Scientist: The target is an HTH asnC-type domain-containing protein: MSAPKKHRKLDEVDVAILEALQEDASMTNQAIGERVGLTPGPTHSRIKRLKEEGIVRGVHANLDWHKLGYEFFATVDVKVEQAYAEQTQAGLAQIPNVWNLSRIKHPANANEVLFRFWCVSDSRQTFLTIAETLMSSFEGFTDVQIQEVELIERQSEIVNVGRVVLGASEVPVWSPSSGSD

The starting design is a 94-residue minibinder: SEKLNKDFVKKFVAKVEEIIAKIKDEKDKKKVKNALEWAKKQIKEQAKKGPLPFFGAIVMGAVVINTALSQAGNQEGIRQNIKMYREFREARKQ

Computed backbone of the complex, before any changes:
Amino acid sequence: MSAPKKHRKLDEVDVAILEALQEDASMTNQAIGERVGLTPGPTHSRIKRLKEEGIVRGVHANLDWHKLGYEFFATVDVKVEQAYAEQTQAGLAQIPNVWNLSRIKHPANANEVLFRFWCVSDSRQTFLTIAETLMSSFEGFTDVQIQEVELIERQSEIVNVGRVVLGASEVPVWSPSSGSD
Amino acid sequence: SEKLNKDFVKKFVAKVEEIIAKIKDEKDKKKVKNALEWAKKQIKEQAKKGPLPFFGAIVMGAVVINTALSQAGNQEGIRQNIKMYREFREARKQ
């Protein structure tokens, strides 16, 4: 088994493609190419490589869960003994409306695992059922913390790839807003 | 003990099956059925790994089942399941 590949240095064209995809992933290769100075073939080849390398992990609709009736948002931290970690991860993954499920390092206690996730629900009762069931559990579940979220700012889901990857302030700042307001 | 654990799993499955039988909406019934089947699979698989993985599978099975029951609006089923797990926890501490 080969070692994981080290990060490939992205060039400015790769970064511009990633920014265009972040703004509107439905753009054609031609439209992206026009933005970055490439014809459609080379644009397609770069996008294909970015997907094959796992830099572009997928394309999904960004939904307004409030308009769908899901008004209760929370971040949840679940701390468990290591022996429960596999089952906890598998169980949390089965719950609808759980996303960004993360296993967090817990440097203060190597025998414990912290899971952190977002949960959205159409009822506060569903949040409380998850918490109550976990808190009623065996002693291996050492802590459950629920932080109800007041605001999710949509702009925080789009990262300035140029500033993060290239580190240059001279890279033009691209904004998903057309300047309306 | 092993006997207490096997008795609990038998009671757990039977109780959830009883709750499922009383659910009238077919979509809701299927959700709880699927949750129970997932839980049974996890319990069987984790029991092979030792007592703590086994107990973890039971707890997470309860979480998945109670989430499905909550979506079905079956608060009595949720209450019954939580009571059963609390009683099992107390019996195991003996």

Where do they meet?

Colleague: On a mostly helical patch of the target, around I95 and from T126 to E139. The binder's helix 3 lays F55, V59 and V63 against a surface that includes target I95, L134 and F138, while its N66 and S70 hydrogen-bond to target T133 and T126. Helix 4 adds isoleucines and arginines. All structures and binding outcomes here are computed predictions, with nothing measured in an assay. Each step is compared with the baseline, the best design so far, and only improvements are kept.

Scientist: Could R89M weaken the interaction with the target?

Colleague: Yes, it is predicted to weaken it. R89, on binder helix 4, rests against target F138, and with methionine the binder has no reliable placement. Methionine is also long and flexible, so arginine's charged tip may be what is missed.

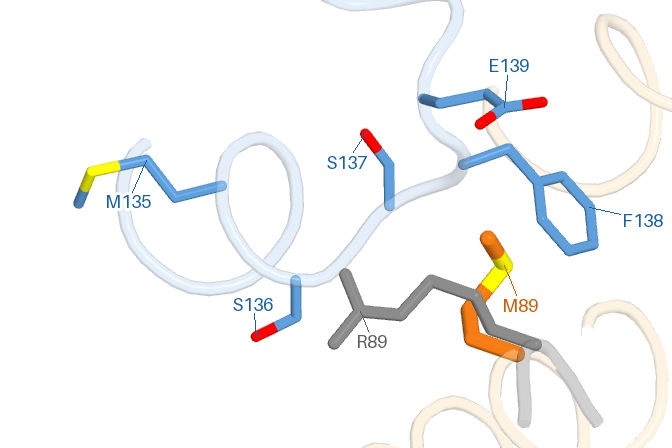
R89M on the earlier pose near target M135 to E139, with the old side chain gray, the new one orange and target residues blue. Throughout, dashed lines are the polar contacts of just the one model drawn; a bond that most other predictions lack is treated as absent in the text.

Scientist: Does the Q75L variant bind more tightly or more loosely than the baseline?

Colleague: More loosely, by prediction. Q75 on helix 4 only grazes target Q125, yet leucine leaves the pose uncertain. So faint a contact doesn't explain the loss.

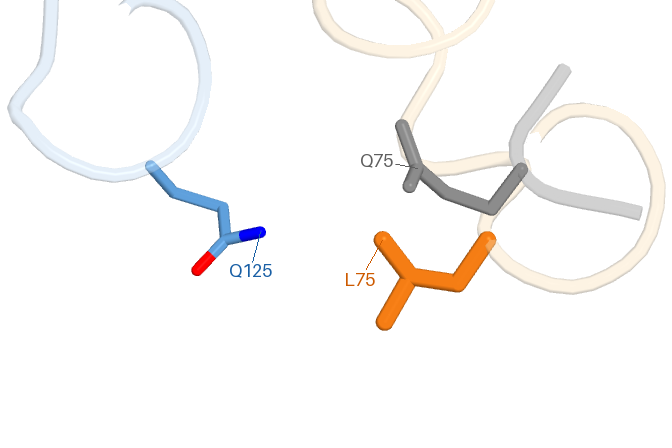
Q75L beside target Q125.

Scientist: Does F55L compromise binding?

Colleague: No, it should roughly match the baseline, so F55 stays. The ring on helix 3 lies against target F138, whereas leucine just brushes target Q87, and binder R92 gains packing with target E139. The ring appears dispensable.

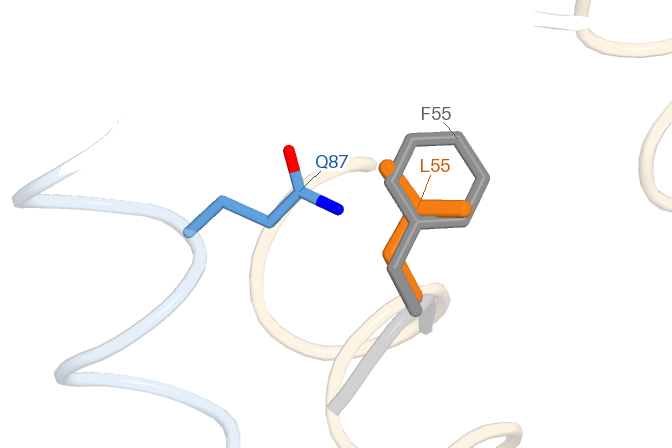
F55L near target Q87, with the old binder laid onto the new pose.

Scientist: What happens to binding with V63M?

Colleague: Predicted binding drops sharply. V63 on helix 3 sits against target I95 and L134, and methionine yields no dependable pose. Both side chains are hydrophobic, so the longer one probably lacks room.

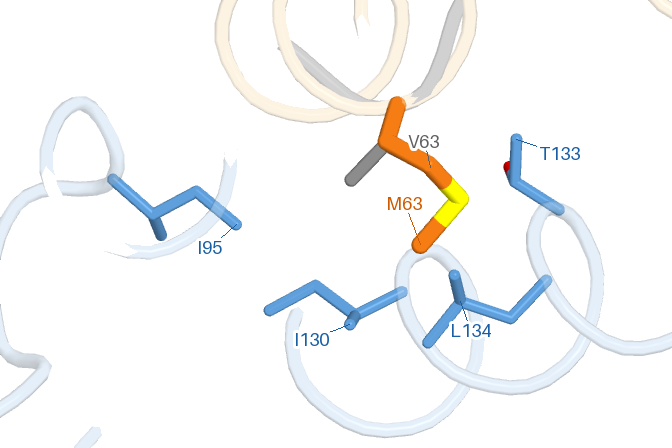
V63M on the earlier pose, with target I95, I130, T133 and L134.

Scientist: Could R86L weaken the interaction?

Colleague: Yes, that is the prediction. R86 on helix 4 both touches and hydrogen-bonds to target S136. Leucine's side chain cannot make that bond, which may be why the complex becomes poorly defined.

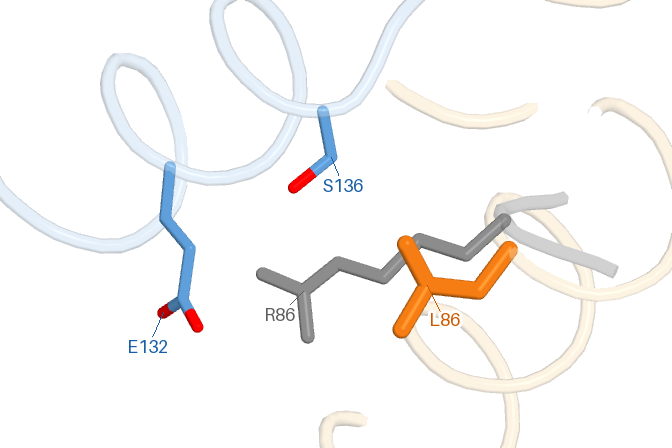
R86L on the earlier pose, with target E132 and S136.

Scientist: Is binding tighter or looser with A57T?

Colleague: Looser, as modelled, with an uncertain pose. A57 on helix 3 has no lasting contact with the target, so the contacts offer no reason. Threonine's branched side chain may suit the helix less well.

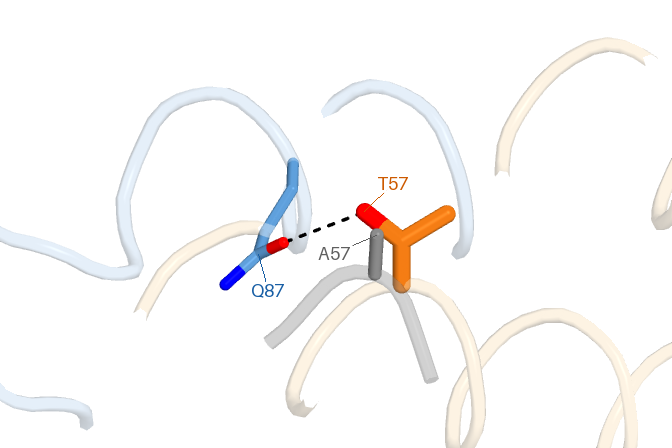
A57T with target Q87.

Scientist: Does F88Q compromise binding relative to the baseline?

Colleague: Yes, severely in the prediction, and no clear pose remains. F88 on helix 4 makes no consistent target contact, so the cause may be indirect. Perhaps its ring supports the binder's own fold in a way polar glutamine cannot.

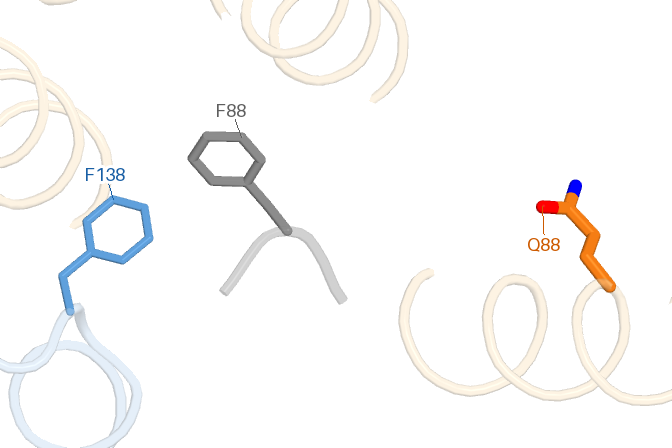
F88Q on the earlier pose, with target F138.

Scientist: Suppose V59R and R86T go in together. What happens?

Colleague: Expected binding decreases, and the binder cannot be placed with confidence. V59 on helix 3 normally fits against target S137 and F138, while binder R86 bonds to target S136. A bulky charge could disturb the first contact, and threonine may be too short for the second, but the effects can't be separated.

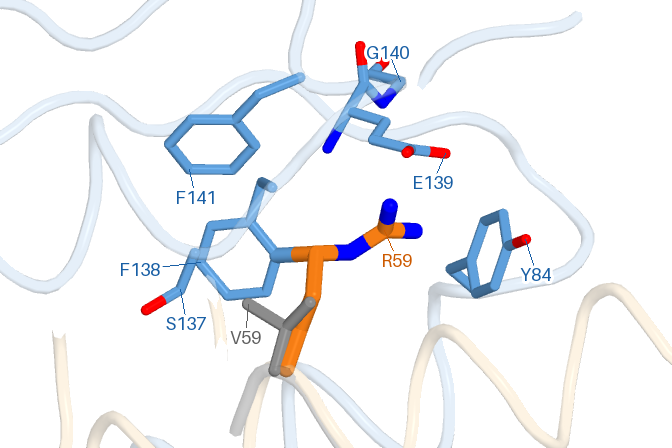
V59R with target Y84 and S137 to F141.

Scientist: Could P53Y with N66W weaken the interaction?

Colleague: Yes, the pair is predicted to weaken it and leaves the pose in doubt. Both lie on helix 3, where P53 has no firm target contact and N66 hydrogen-bonds to target T133. Replacing that small amide with a large ring is a plausible cost, though either substitution could be responsible.

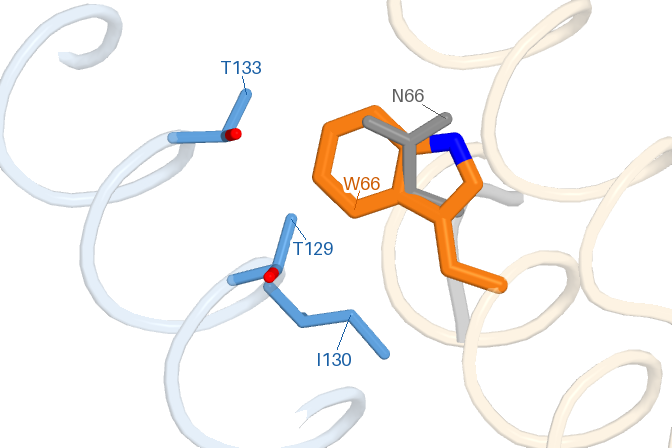
N66W with target T129, I130 and T133.

Scientist: Does the Q46R variant bind more tightly or more loosely?

Colleague: Far more tightly, by prediction, and it becomes the baseline. Q46 on helix 2 has no stable target contact, whereas arginine lies against target Q94 and hydrogen-bonds to it, probably thanks to its longer reach. Elsewhere, binder Q71 now meets target D122, and binder R92 bonds to the backbone of target S137.

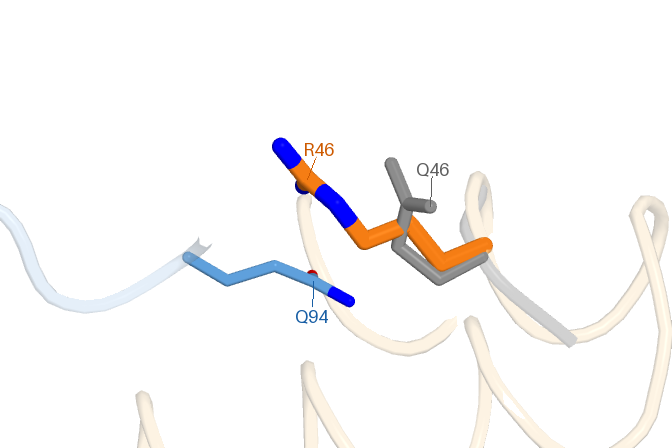
Q46R beside target Q94, with the old binder laid onto the new pose.

Scientist: Does M60A compromise binding?

Colleague: No, it's a predicted improvement, and it is carried forward. Methionine on helix 3 contacts target Q94 and P96, while alanine contacts target Q94 and I95. The smaller side chain may let the helix settle closer.

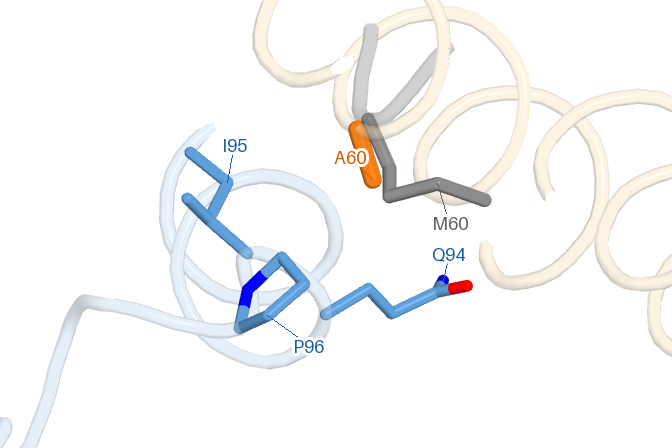
M60A with target Q94, I95 and P96.

Scientist: What happens on introducing A60W and R92Q?

Colleague: Computed binding falls steeply, with no trustworthy pose. Tryptophan may crowd the spot where alanine meets target Q94 and I95. On helix 4, R92 bonds to the backbone of target S137 and forms a salt bridge with target E139, a bridge neutral glutamine cannot make. Neither substitution can be blamed alone.

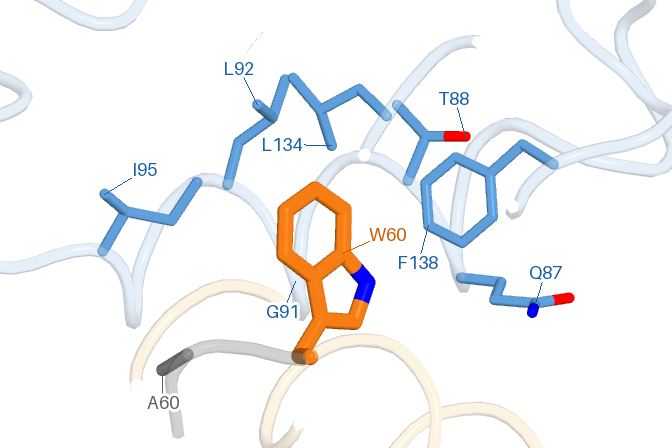
A60W with target Q87, T88, G91, L92, I95, L134 and F138.

Scientist: Could Q42H with Y85L weaken the interaction?

Colleague: Unlikely; the pair is expected to strengthen it, and both join the baseline. On helix 2, histidine hydrogen-bonds to target Q94, where glutamine has no persistent contact. On helix 4, tyrosine only skims target S136 and S137, but leucine packs against S136. Binder V63 and I82 also gain contact with target T133, and I82 with target S136. The gain could come from either substitution or both.

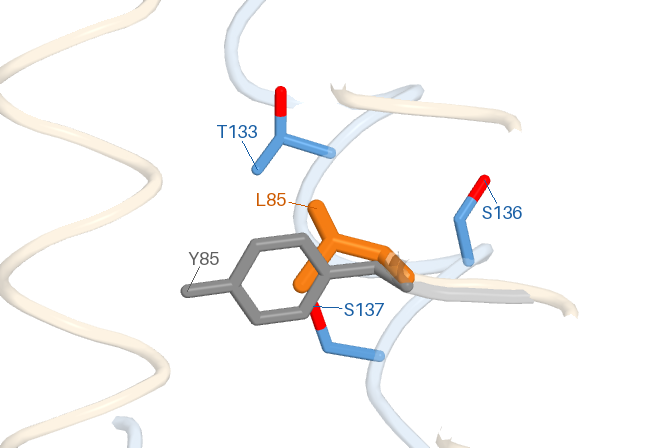
Y85L with target T133, S136 and S137.

Scientist: Is the V63S variant tighter or looser than the baseline?

Colleague: Neither; it is predicted to bind about as well, so V63 stays. Valine nestles against target I95, I130, T133 and L134, while serine lightly touches target I95, N97, I130 and T133. Together with the methionine step, this suggests that small size matters more here than hydrophobicity.

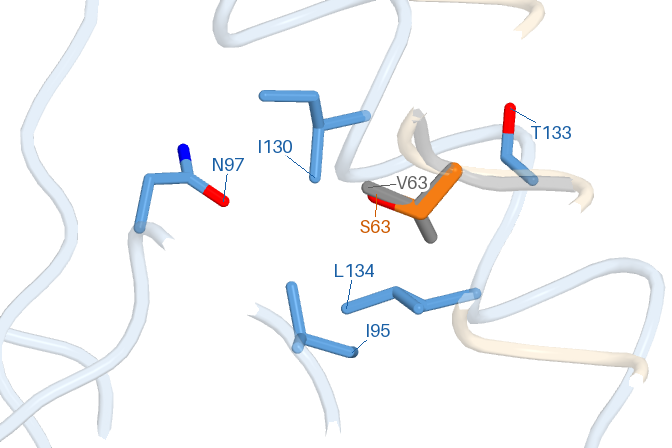
V63S with target I95, N97, I130, T133 and L134.

Scientist: Does A60L compromise binding?

Colleague: Yes, modelled binding is weaker. Leucine still touches target Q94 and I95, and binder L52 picks up target A90. But binder W38 and V64 lose their packing with target P96, as does binder R46 with target Q94. The extra bulk probably holds these neighbours away, consistent with alanine also outranking methionine.

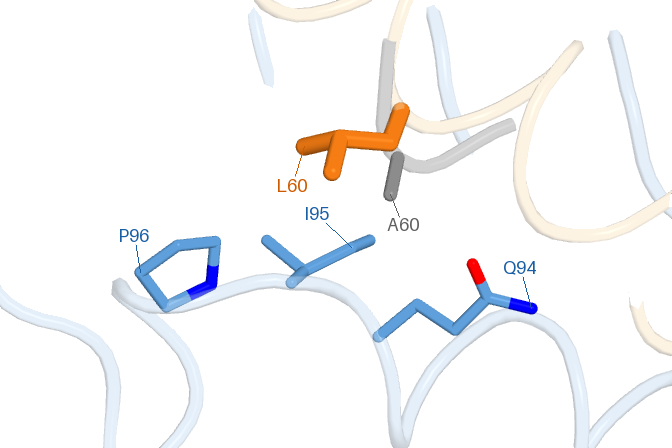
A60L with target Q94, I95 and P96.

Scientist: Which design ranks best overall?

Colleague: The one carrying Q42H, Q46R, M60A and Y85L. It is predicted to bind far better than the start, with a confidently modelled interface. Its sequence is: SEKLNKDFVKKFVAKVEEIIAKIKDEKDKKKVKNALEWAKKHIKERAKKGPLPFFGAIVAGAVVINTALSQAGNQEGIRQNIKMLREFREARKQ

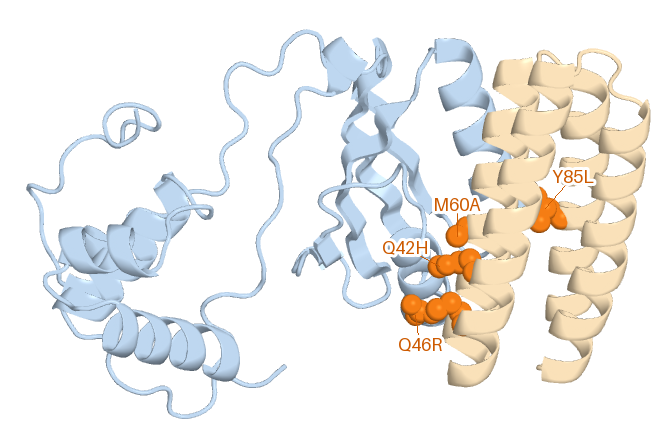
The whole final complex, with the target pale blue, the binder pale orange and side chains that differ from the start as orange spheres.

Scientist: So what does this target want from a binder?

Colleague: The predictions favor hydrogen-bonding partners around target Q94. Arginine at binder position 46 gives the largest gain from one substitution. In the final design it packs against that glutamine, while binder H42 and the backbones of P53 and A57 supply the hydrogen bonds. Facing target I95, they favor small side chains on helix 3: alanine at 60, and valine or serine at 63.

Along target T126 to E139, the favored design mixes polar N66 and S70, which bond to target threonines, with aliphatic V59, I78, I82 and L85, though none of these is tested alone. Its R86, R89 and R92 reach target E132, S136 and the nearby backbone, and arginine outranks the hydrophobic replacements at 86 and 89.

The predictions argue against bulk at binder positions 60 and 63 and against giving up those arginines. They also favor keeping binder A57, Q75 and especially F88, where substitutions are costly despite little or no target contact at the start.